Changes to an 84-residue minibinder against an LprI family protein

A tyrosine, with a tryptophan nearby, marked the largely helical site on the target, a lysozyme inhibitor LprI family protein from Priestia megaterium. The minibinder met this site with its first and third helices. All structures and outcomes here were computed by prediction, and none came from an assay.

Target sequence: MDTQTKASEVQPVNDQIDGDRRQASGANYQMWDKVLNDIYGELKNQLPASEMNDLKIKQRQWIKDRDAASQKELKEAGGGTLAYAEEARILHEMTRERCYELVTYYMK

Starting binder: MKKFFKKLDVRIRLILIMARIVLKEIKSSGGDKKAYKRFKKKFRKLKRKVASDDGDFSFKDLLKEAKEILKEAAELLKKVRRRP

This is the structural model for those sequences.
């Protein structure tokens, strides 16, 4: 048996909790990303061209902002399991909020 | 009259999908069980209204109710995330 159990036991438990959080957030992000794409596609079918062009520009910028925010979180946490869990959380939460915003503001 | 199953308006369908995902997130949070049950009850009631197609519920009324349910769910999730 390896004698590193004291630190390893604490490390694997914390890593498992953060890994579980990452996996859950990642799954939620994927579901919301699919919903976001479906919302956007439906708005493309329903909105007047000028409003849709404006949305297209805003959505491109929003994607950049989301990716930048998640990457900033990843870099500031210094890597590791905690950093990836926080990155996934940001992607999940921002994408869910954007779905809410698009439905609230544009679906009439 | 209801022999033909009318295609559900995509906007309502998307909101129902969103509500289902949020329901799972609230359940997984291990948070307020009363809020979970209340949201689930509202969600089931909305689904029954959508499925009834008896003419008592206009599209605009259903969309408004769906948006309000989603707004409530979003607020509940914000409260869960702010707990220590």
């Amino acid at each position: 048996m390896d004698t590193q159990t004291k630190a390893s036991e604490v490390q694997p438990v914390n890593d498992q909790i953060d890994g579980d959080r990452r996996q859950a957030s990642g799954a939620n992000y994927q579901m919301w990303d699919k919903v976001l794409n479906d919302i956007y596609g439906e708005l493309k079918n329903q909105l007047p061209a000028s409003e849709m062009n404006d949305l297209k520009i805003k959505q491109r910028q929003w994607i950049k902002d989301r990716d930048a925010a998640s990457q900033k979180e990843l870099k500031e946490a210094g890597g590791g399991t905690l950093a990836y869990a926080e990155e996934a959380r940001i992607l999940h939460e921002m994408t869910r909020e954007r779905c809410y915003e698009l439905v609230t503001y544009y679906m009439k | 009259m209801k022999k033909f199953f009318k295609k559900l308006d995509v906007r309502i369908r998307l909101i129902l999908i969103m509500a289902r995902i949020v329901l799972k997130e609230i359940k997984s949070s291990g948070g307020d069980k009363k809020a979970y049950k209340r949201f689930k009850k509202k969600f089931r009631k909305l689904k029954r209204k959508v499925a009834s197609d008896d003419g008592d519920f206009s599209f605009k009324d259903l969309l408004k109710e769906a948006k309000e349910i989603l707004k409530e769910a979003a607020e509940l999730l914000k409260k869960v995330r702010r707990r220590p």

Each candidate was made from the incumbent, the best design up to that point, and compared with it. Every changed residue belonged to the binder.

The first candidate had aspartate in place of Leu63, valine in place of Leu70 and phenylalanine in place of Lys71, all on helix 3. Leu63 had rested on target Lys108, Leu70 had grazed target Tyr100, and Lys71 had no steady partner. My read of the prediction was a large loss in affinity. Val70 met Tyr100, but Asp63 and Phe71 held nothing, and binder Lys67 stopped packing against target Val103. Lost nonpolar contact may have contributed, though no change was isolated.

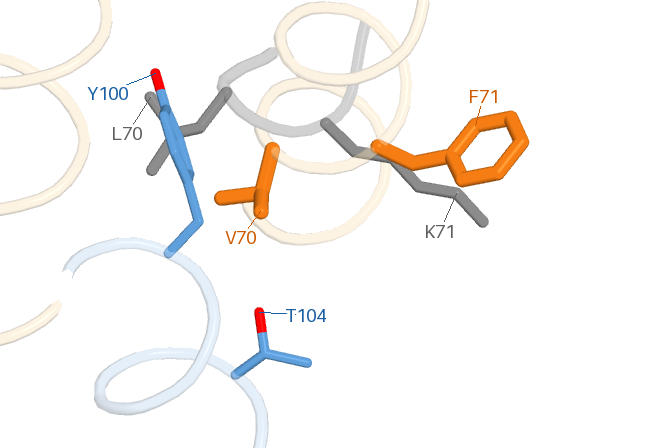
Valine in place of Leu70 and phenylalanine in place of Lys71 near target Tyr100 and Thr104, with old side chains gray, new ones orange and target residues blue. Here and below, any dashes link polar atoms that lie close in one sampled model; the text goes by what most predictions agree on, which may be fewer bonds.

Next came leucine in place of Ile17, which had only brushed target Val35 from helix 1. The modelled complex formed about as readily. Leu17 lay against Val35 more fully, but this exchange of similar side chains apparently added little, and the incumbent stayed.

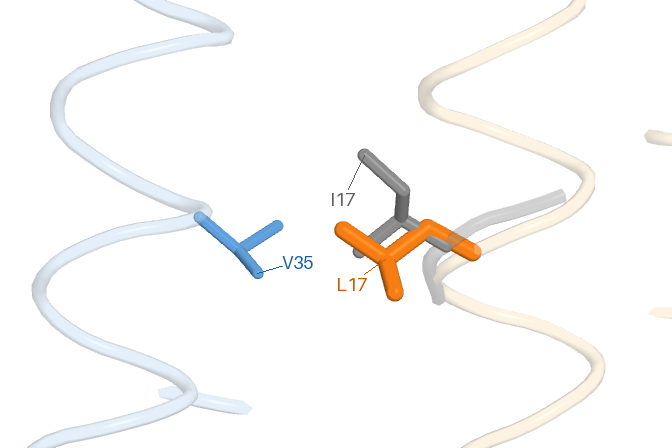
Leucine in place of Ile17, beside target Val35.

Serine in place of Met18 altered a helix 1 residue nestled among target Trp32, Val35, Cys99, Tyr100 and Val103. Predicted binding strength shrank sharply. No reliable pose emerged, probably because a short polar side chain could not fill the hydrophobic pocket that the long, flexible methionine had occupied.

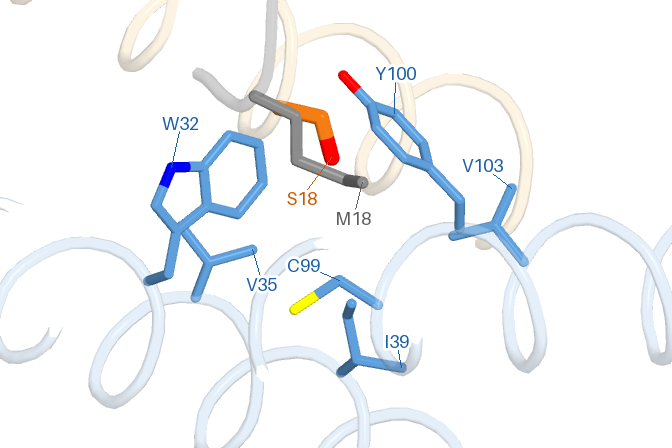
Serine in place of Met18, among target Trp32, Val35, Ile39, Cys99, Tyr100 and Val103.

Another candidate combined threonine in place of Glu25, valine in place of Leu63 and leucine in place of Arg81. Glu25, on helix 1, had hydrogen-bonded to target Trp32 and His92 and formed a salt bridge with target Arg96. Leu63 had touched target Lys108, and Arg81 had paired with target Glu93. The computed interface became far weaker. Its geometry was uncertain; losing the carboxylate's polar network was a plausible but unisolated cause.

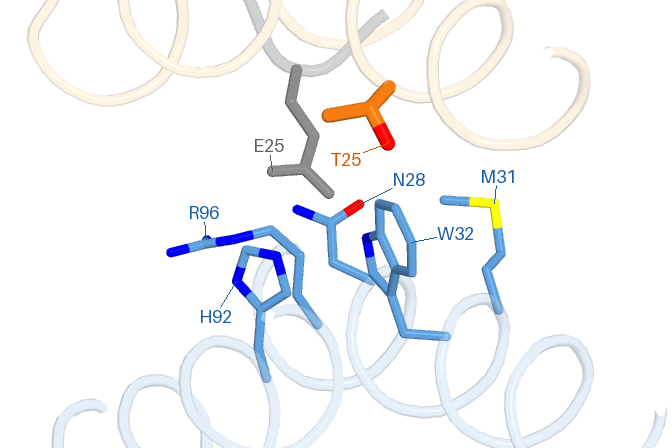
Threonine in place of Glu25, near target Trp32, His92 and Arg96.

Histidine in place of Val10, tryptophan in place of Val22 and glutamine in place of Glu25 all fell on helix 1. The valines had leaned on target Glu42 and Trp32 respectively, and Glu25 had held its polar network. In the model, this looked like a long step backward. The binder found no dependable placement. Tryptophan may have crowded Trp32, and neutral glutamine could not keep the salt bridge.

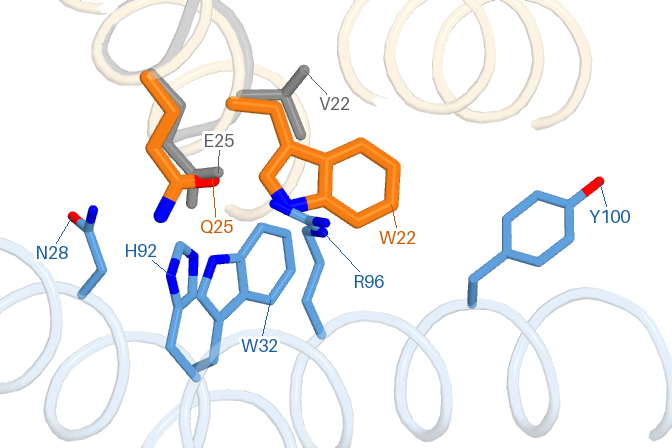
Glutamine in place of Glu25 and tryptophan in place of Val22, laid onto the earlier design's pose near target Trp32, His92, Arg96 and Tyr100.

Lysine in place of Arg81 changed a residue near the end of helix 3 that had paired with target Glu93 while lying close to the like charge of target Arg96. I read the prediction as no real difference in affinity, and kept the incumbent. Lys81 lost the salt bridge and remained near Arg96, suggesting that this bridge was dispensable.

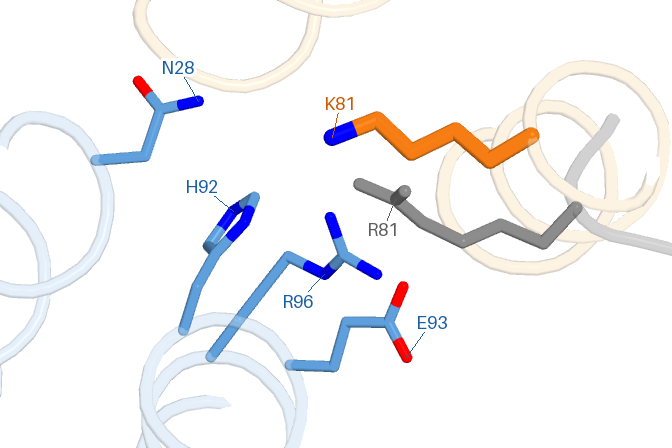
Lysine in place of Arg81, near target Glu93 and Arg96.

Phenylalanine in place of Leu70 put a ring where the leucine had skimmed target Tyr100. The complex was predicted to form far less readily. Phe70 reached both Tyr100 and target Val103, but binder Leu63 lost target Lys108 and binder Lys67 lost its packing on Val103. The extra bulk seemed to displace neighboring parts of helix 3.

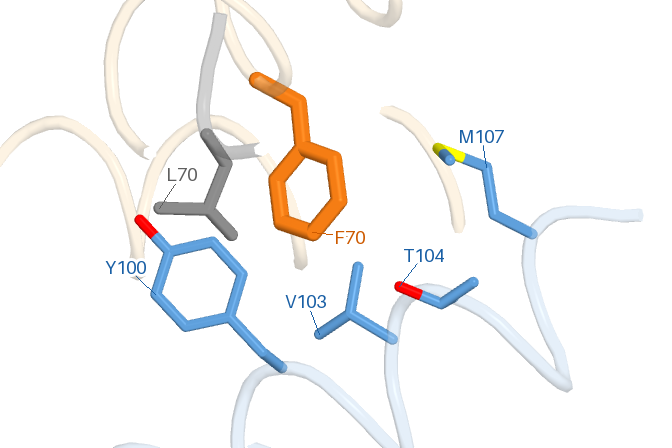
Phenylalanine in place of Leu70, near target Tyr100, Val103, Thr104 and Met107.

Proline in place of Arg11 and aspartate in place of Leu14 came with glutamine in place of Glu25. Arg11 had touched target Gln46 and Met107 and hydrogen-bonded to the backbone of target Lys108. Leu14 had covered target Asp38 and Ile39, and Glu25 had bridged to target Arg96. Expected binding strength fell steeply. No convincing pose remained, and each change was suspect: proline disrupts helices, aspartate would face another acid, and glutamine lacks charge.

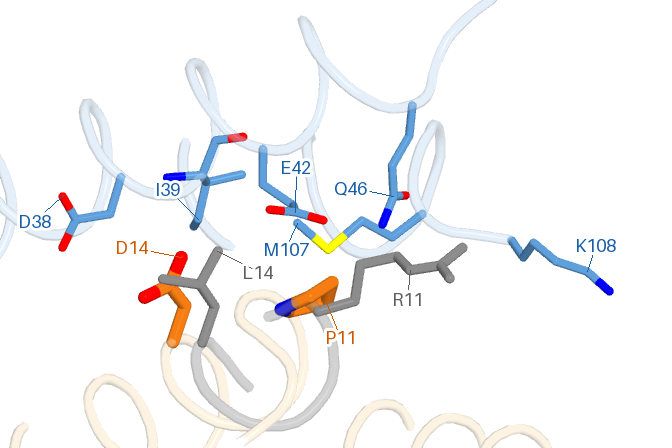
Aspartate in place of Leu14 and proline in place of Arg11, near target Asp38, Ile39, Gln46, Met107 and Lys108.

Tryptophan in place of Leu77 enlarged a helix 3 side chain that had lain against target Arg96. The predicted interface became much weaker. The model could not place the binder confidently, perhaps because the indole was too large for the space beside Arg96.

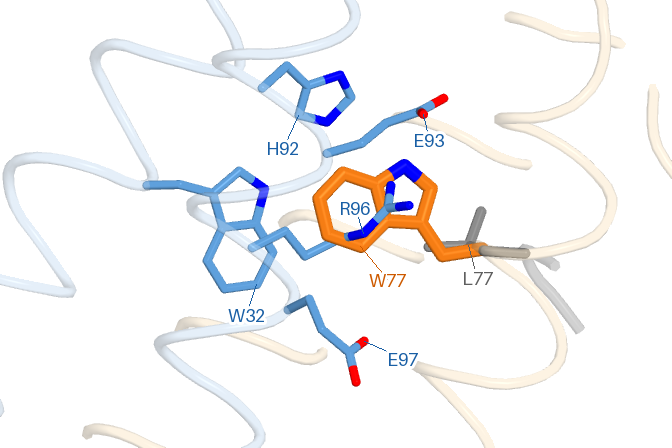
Tryptophan in place of Leu77, laid onto the earlier design's pose near target Glu93, Arg96 and Glu97.

Histidine in place of Ala74 came at a helix 3 position that had sat against target Tyr100. On prediction, it looked like an improvement and became the incumbent. His74 kept that contact, hydrogen-bonded to Tyr100 through its own backbone, and both touched and hydrogen-bonded to target Glu97. Binder Arg81 stopped packing on target Glu93. The imidazole probably helped by reaching a polar partner that alanine could not.

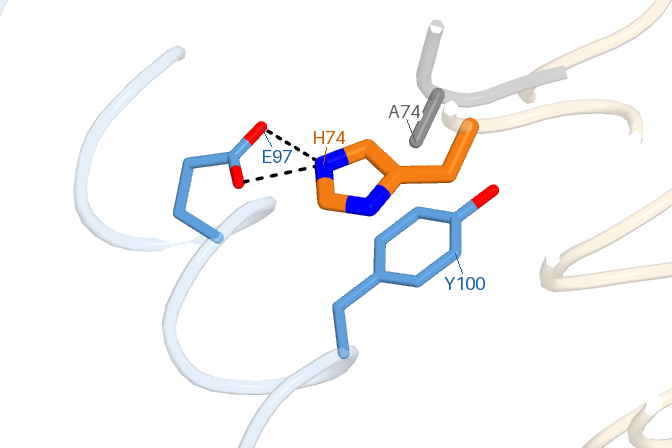
Histidine in place of Ala74, beside target Glu97 and Tyr100.

Isoleucine in place of Leu14, arginine in place of Tyr36 and alanine in place of Leu70 followed. Leu14 had covered target Asp38 and Ile39, and Tyr36, on helix 2, had no lasting target contact. Leu70 by then lay against target Tyr100 and hydrogen-bonded to it through the binder's backbone. My read was a predicted gain in affinity, and all three changes were carried forward. The partners stayed the same, so the contacts did not explain the gain. Alanine may have let helix 3 settle closer, but its effect was not isolated.

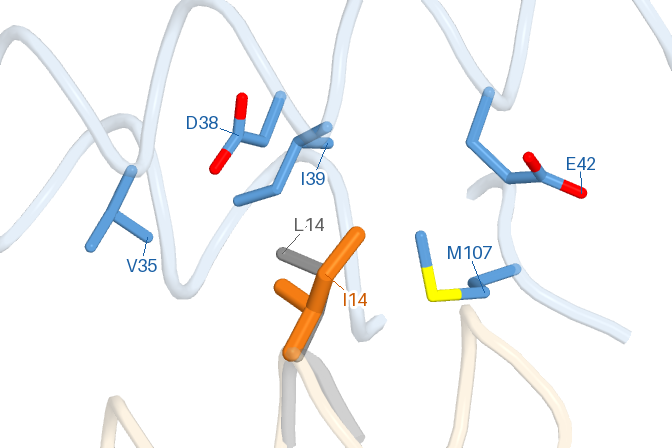
Isoleucine in place of Leu14, near target Val35, Asp38, Ile39 and Glu42.

Lysine in place of Val10 brought a positive charge to a position that had touched target Glu42. The computed complex formed about as readily, and the incumbent stood. Lys10 rested on Glu42 without a salt bridge, while binder Arg11 gained a hydrogen bond to target Gln46. Placing opposite charges together evidently did not guarantee a useful pair.

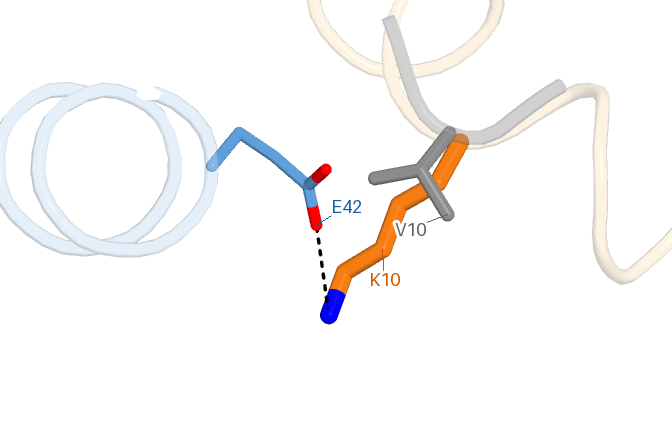
Lysine in place of Val10, beside target Glu42.

Threonine in place of Val22 accompanied threonine in place of Asp54 and alanine in place of Pro84. Val22 had contacted target Trp32 and Tyr100; the other two sat in loops without steady partners. Predicted binding strength persisted, and nothing was adopted. Thr22 traded its packing for a hydrogen bond to Tyr100, binder Ala70 stopped packing on that ring, and binder Arg11 bonded to target Gln46. Gains and losses may have cancelled.

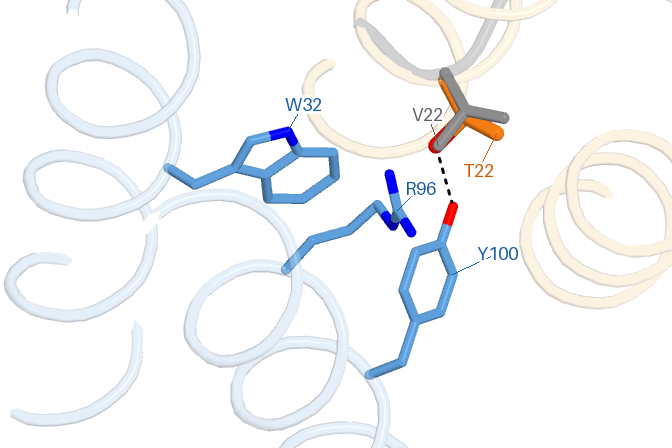
Threonine in place of Val22, near target Trp32, Arg96 and Tyr100.

Lysine in place of Val10 returned with leucine in place of Ile21 and glutamate in place of Arg81. On the target, Val10 had touched Glu42, Ile21 had touched Met31 and Trp32, and Arg81 had paired with Glu93. The modelled interface became neither stronger nor weaker, leaving the incumbent in place. Lys10 and Leu21 kept the old partners, and binder Arg11 exchanged Glu42 for a hydrogen bond to target Gln46. Glu81 bridged to target Arg96 but sat near Glu93, so either charge there seemed to meet both attraction and repulsion.

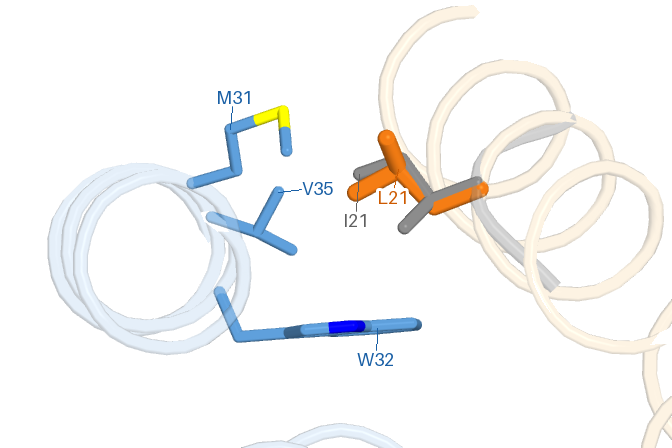
Leucine in place of Ile21, near target Met31, Trp32 and Val35.

Valine in place of Ile15 was tried with leucine in place of Ile21 and lysine in place of Asp61. Ile15 had pressed against target Val103 and Met107, Ile21 had met target Met31 and Trp32, and Asp61 had no steady partner. The prediction looked like a step backward. Leu21 kept its contacts and Lys61 made none, while Val15 scarcely reached its partners. Since Leu21 had appeared in a neutral candidate, the shortened Val15 was the likeliest cause, though unproven.

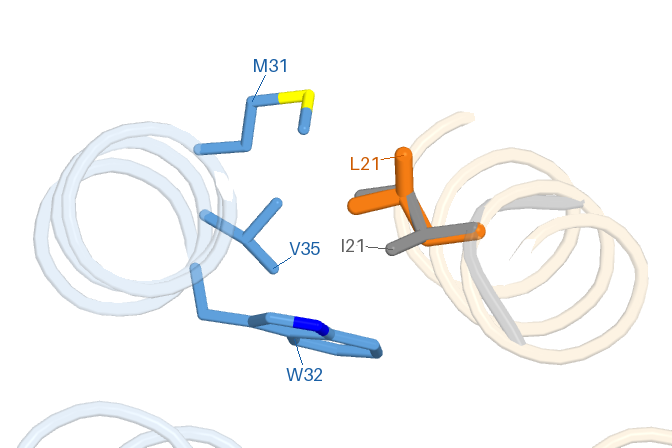
Leucine in place of Ile21, with target Met31, Trp32 and Val35.

Phenylalanine in place of Ala70 altered the residue lying against target Tyr100 and hydrogen-bonded to it through the backbone. I read a large predicted loss in affinity. Phe70 still touched Tyr100 but lost the bond. Binder Phe59 gained target Lys108 and binder Lys67 gained target Thr104, yet on helix 1, Ile15 lost target Val103 and Met107, and Ile21 lost target Met31. Again the ring appeared to wedge the binder out of position.

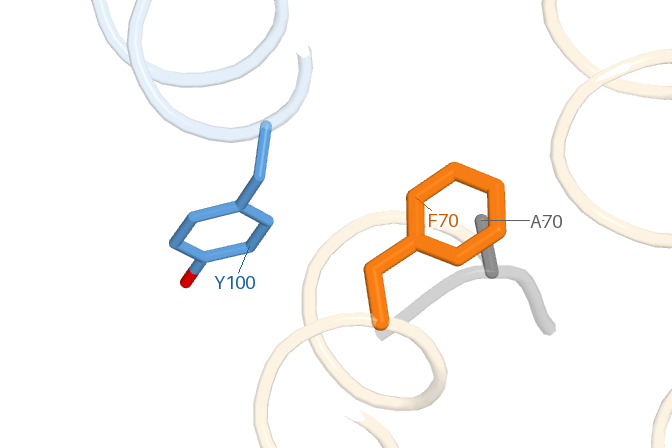
Phenylalanine in place of Ala70, beside target Tyr100.

Valine in place of Ile26 trimmed a helix 1 residue with no lasting target contact. The complex was predicted to form about as readily, so the incumbent remained. Val26 likewise had no steady partner, which probably explained the indifference.

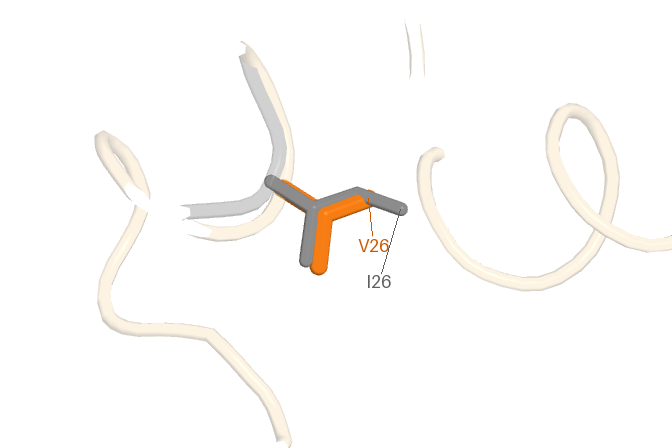
Valine in place of Ile26, with no target residue close enough to draw.

Phenylalanine in place of Leu63, methionine in place of His74 and isoleucine in place of Arg81 all lay on helix 3. Leu63 had touched target Lys108, His74 had engaged target Glu97 and Tyr100, and Arg81 had paired with target Glu93. Computed binding strength shrank greatly. No trustworthy pose resulted. Methionine could not replace the histidine's hydrogen bond to Glu97, but the other changes may have shared the blame.

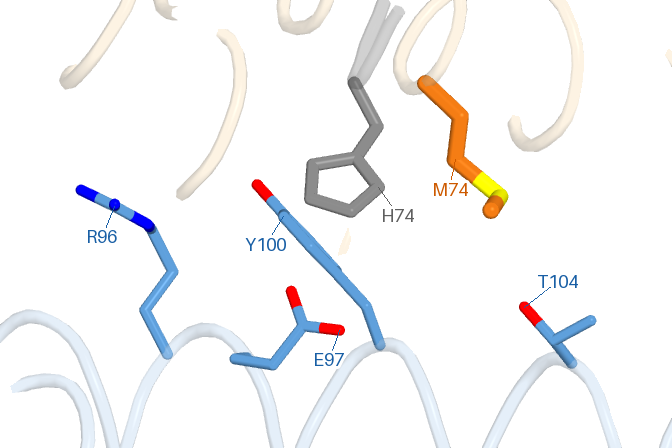
Methionine in place of His74, near target Arg96, Glu97, Tyr100 and Thr104.

The best design overall carried Ile14, Arg36, Ala70 and His74. It was predicted to bind far better than the starting design, with a confidently modelled interface.

Final binder: MKKFFKKLDVRIRIILIMARIVLKEIKSSGGDKKARKRFKKKFRKLKRKVASDDGDFSFKDLLKEAKEIAKEAHELLKKVRRRP

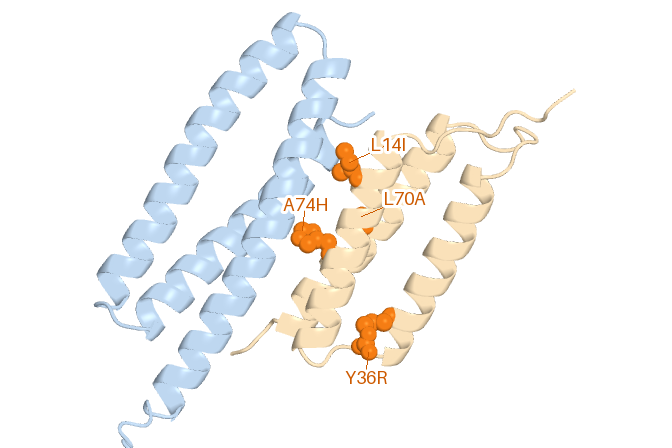
The whole final complex, with the target pale blue, the binder pale orange and side chains that differ from the start as orange spheres.

The predictions favored a hydrophobic stripe on binder helix 1: a long nonpolar Met18 in the pocket by target Trp32 and Tyr100, flanked by aliphatic residues at 14, 15 and 21, with isoleucine's reach probably needed at 15. Binder Glu25, facing target Trp32, His92 and Arg96, and binder Arg11, bonded to the target's terminal backbone, looked worth keeping, although neither was changed alone. On helix 3, the predictions favored histidine at 74 to reach target Glu97, a compact residue at 70 against target Tyr100, and leucine at 77 and, less certainly, 63. Binder positions 10, 17, 26 and 81 tolerated some substitutions. The things to avoid were a small polar residue at 18 and bulky aromatic rings at 70 or 77.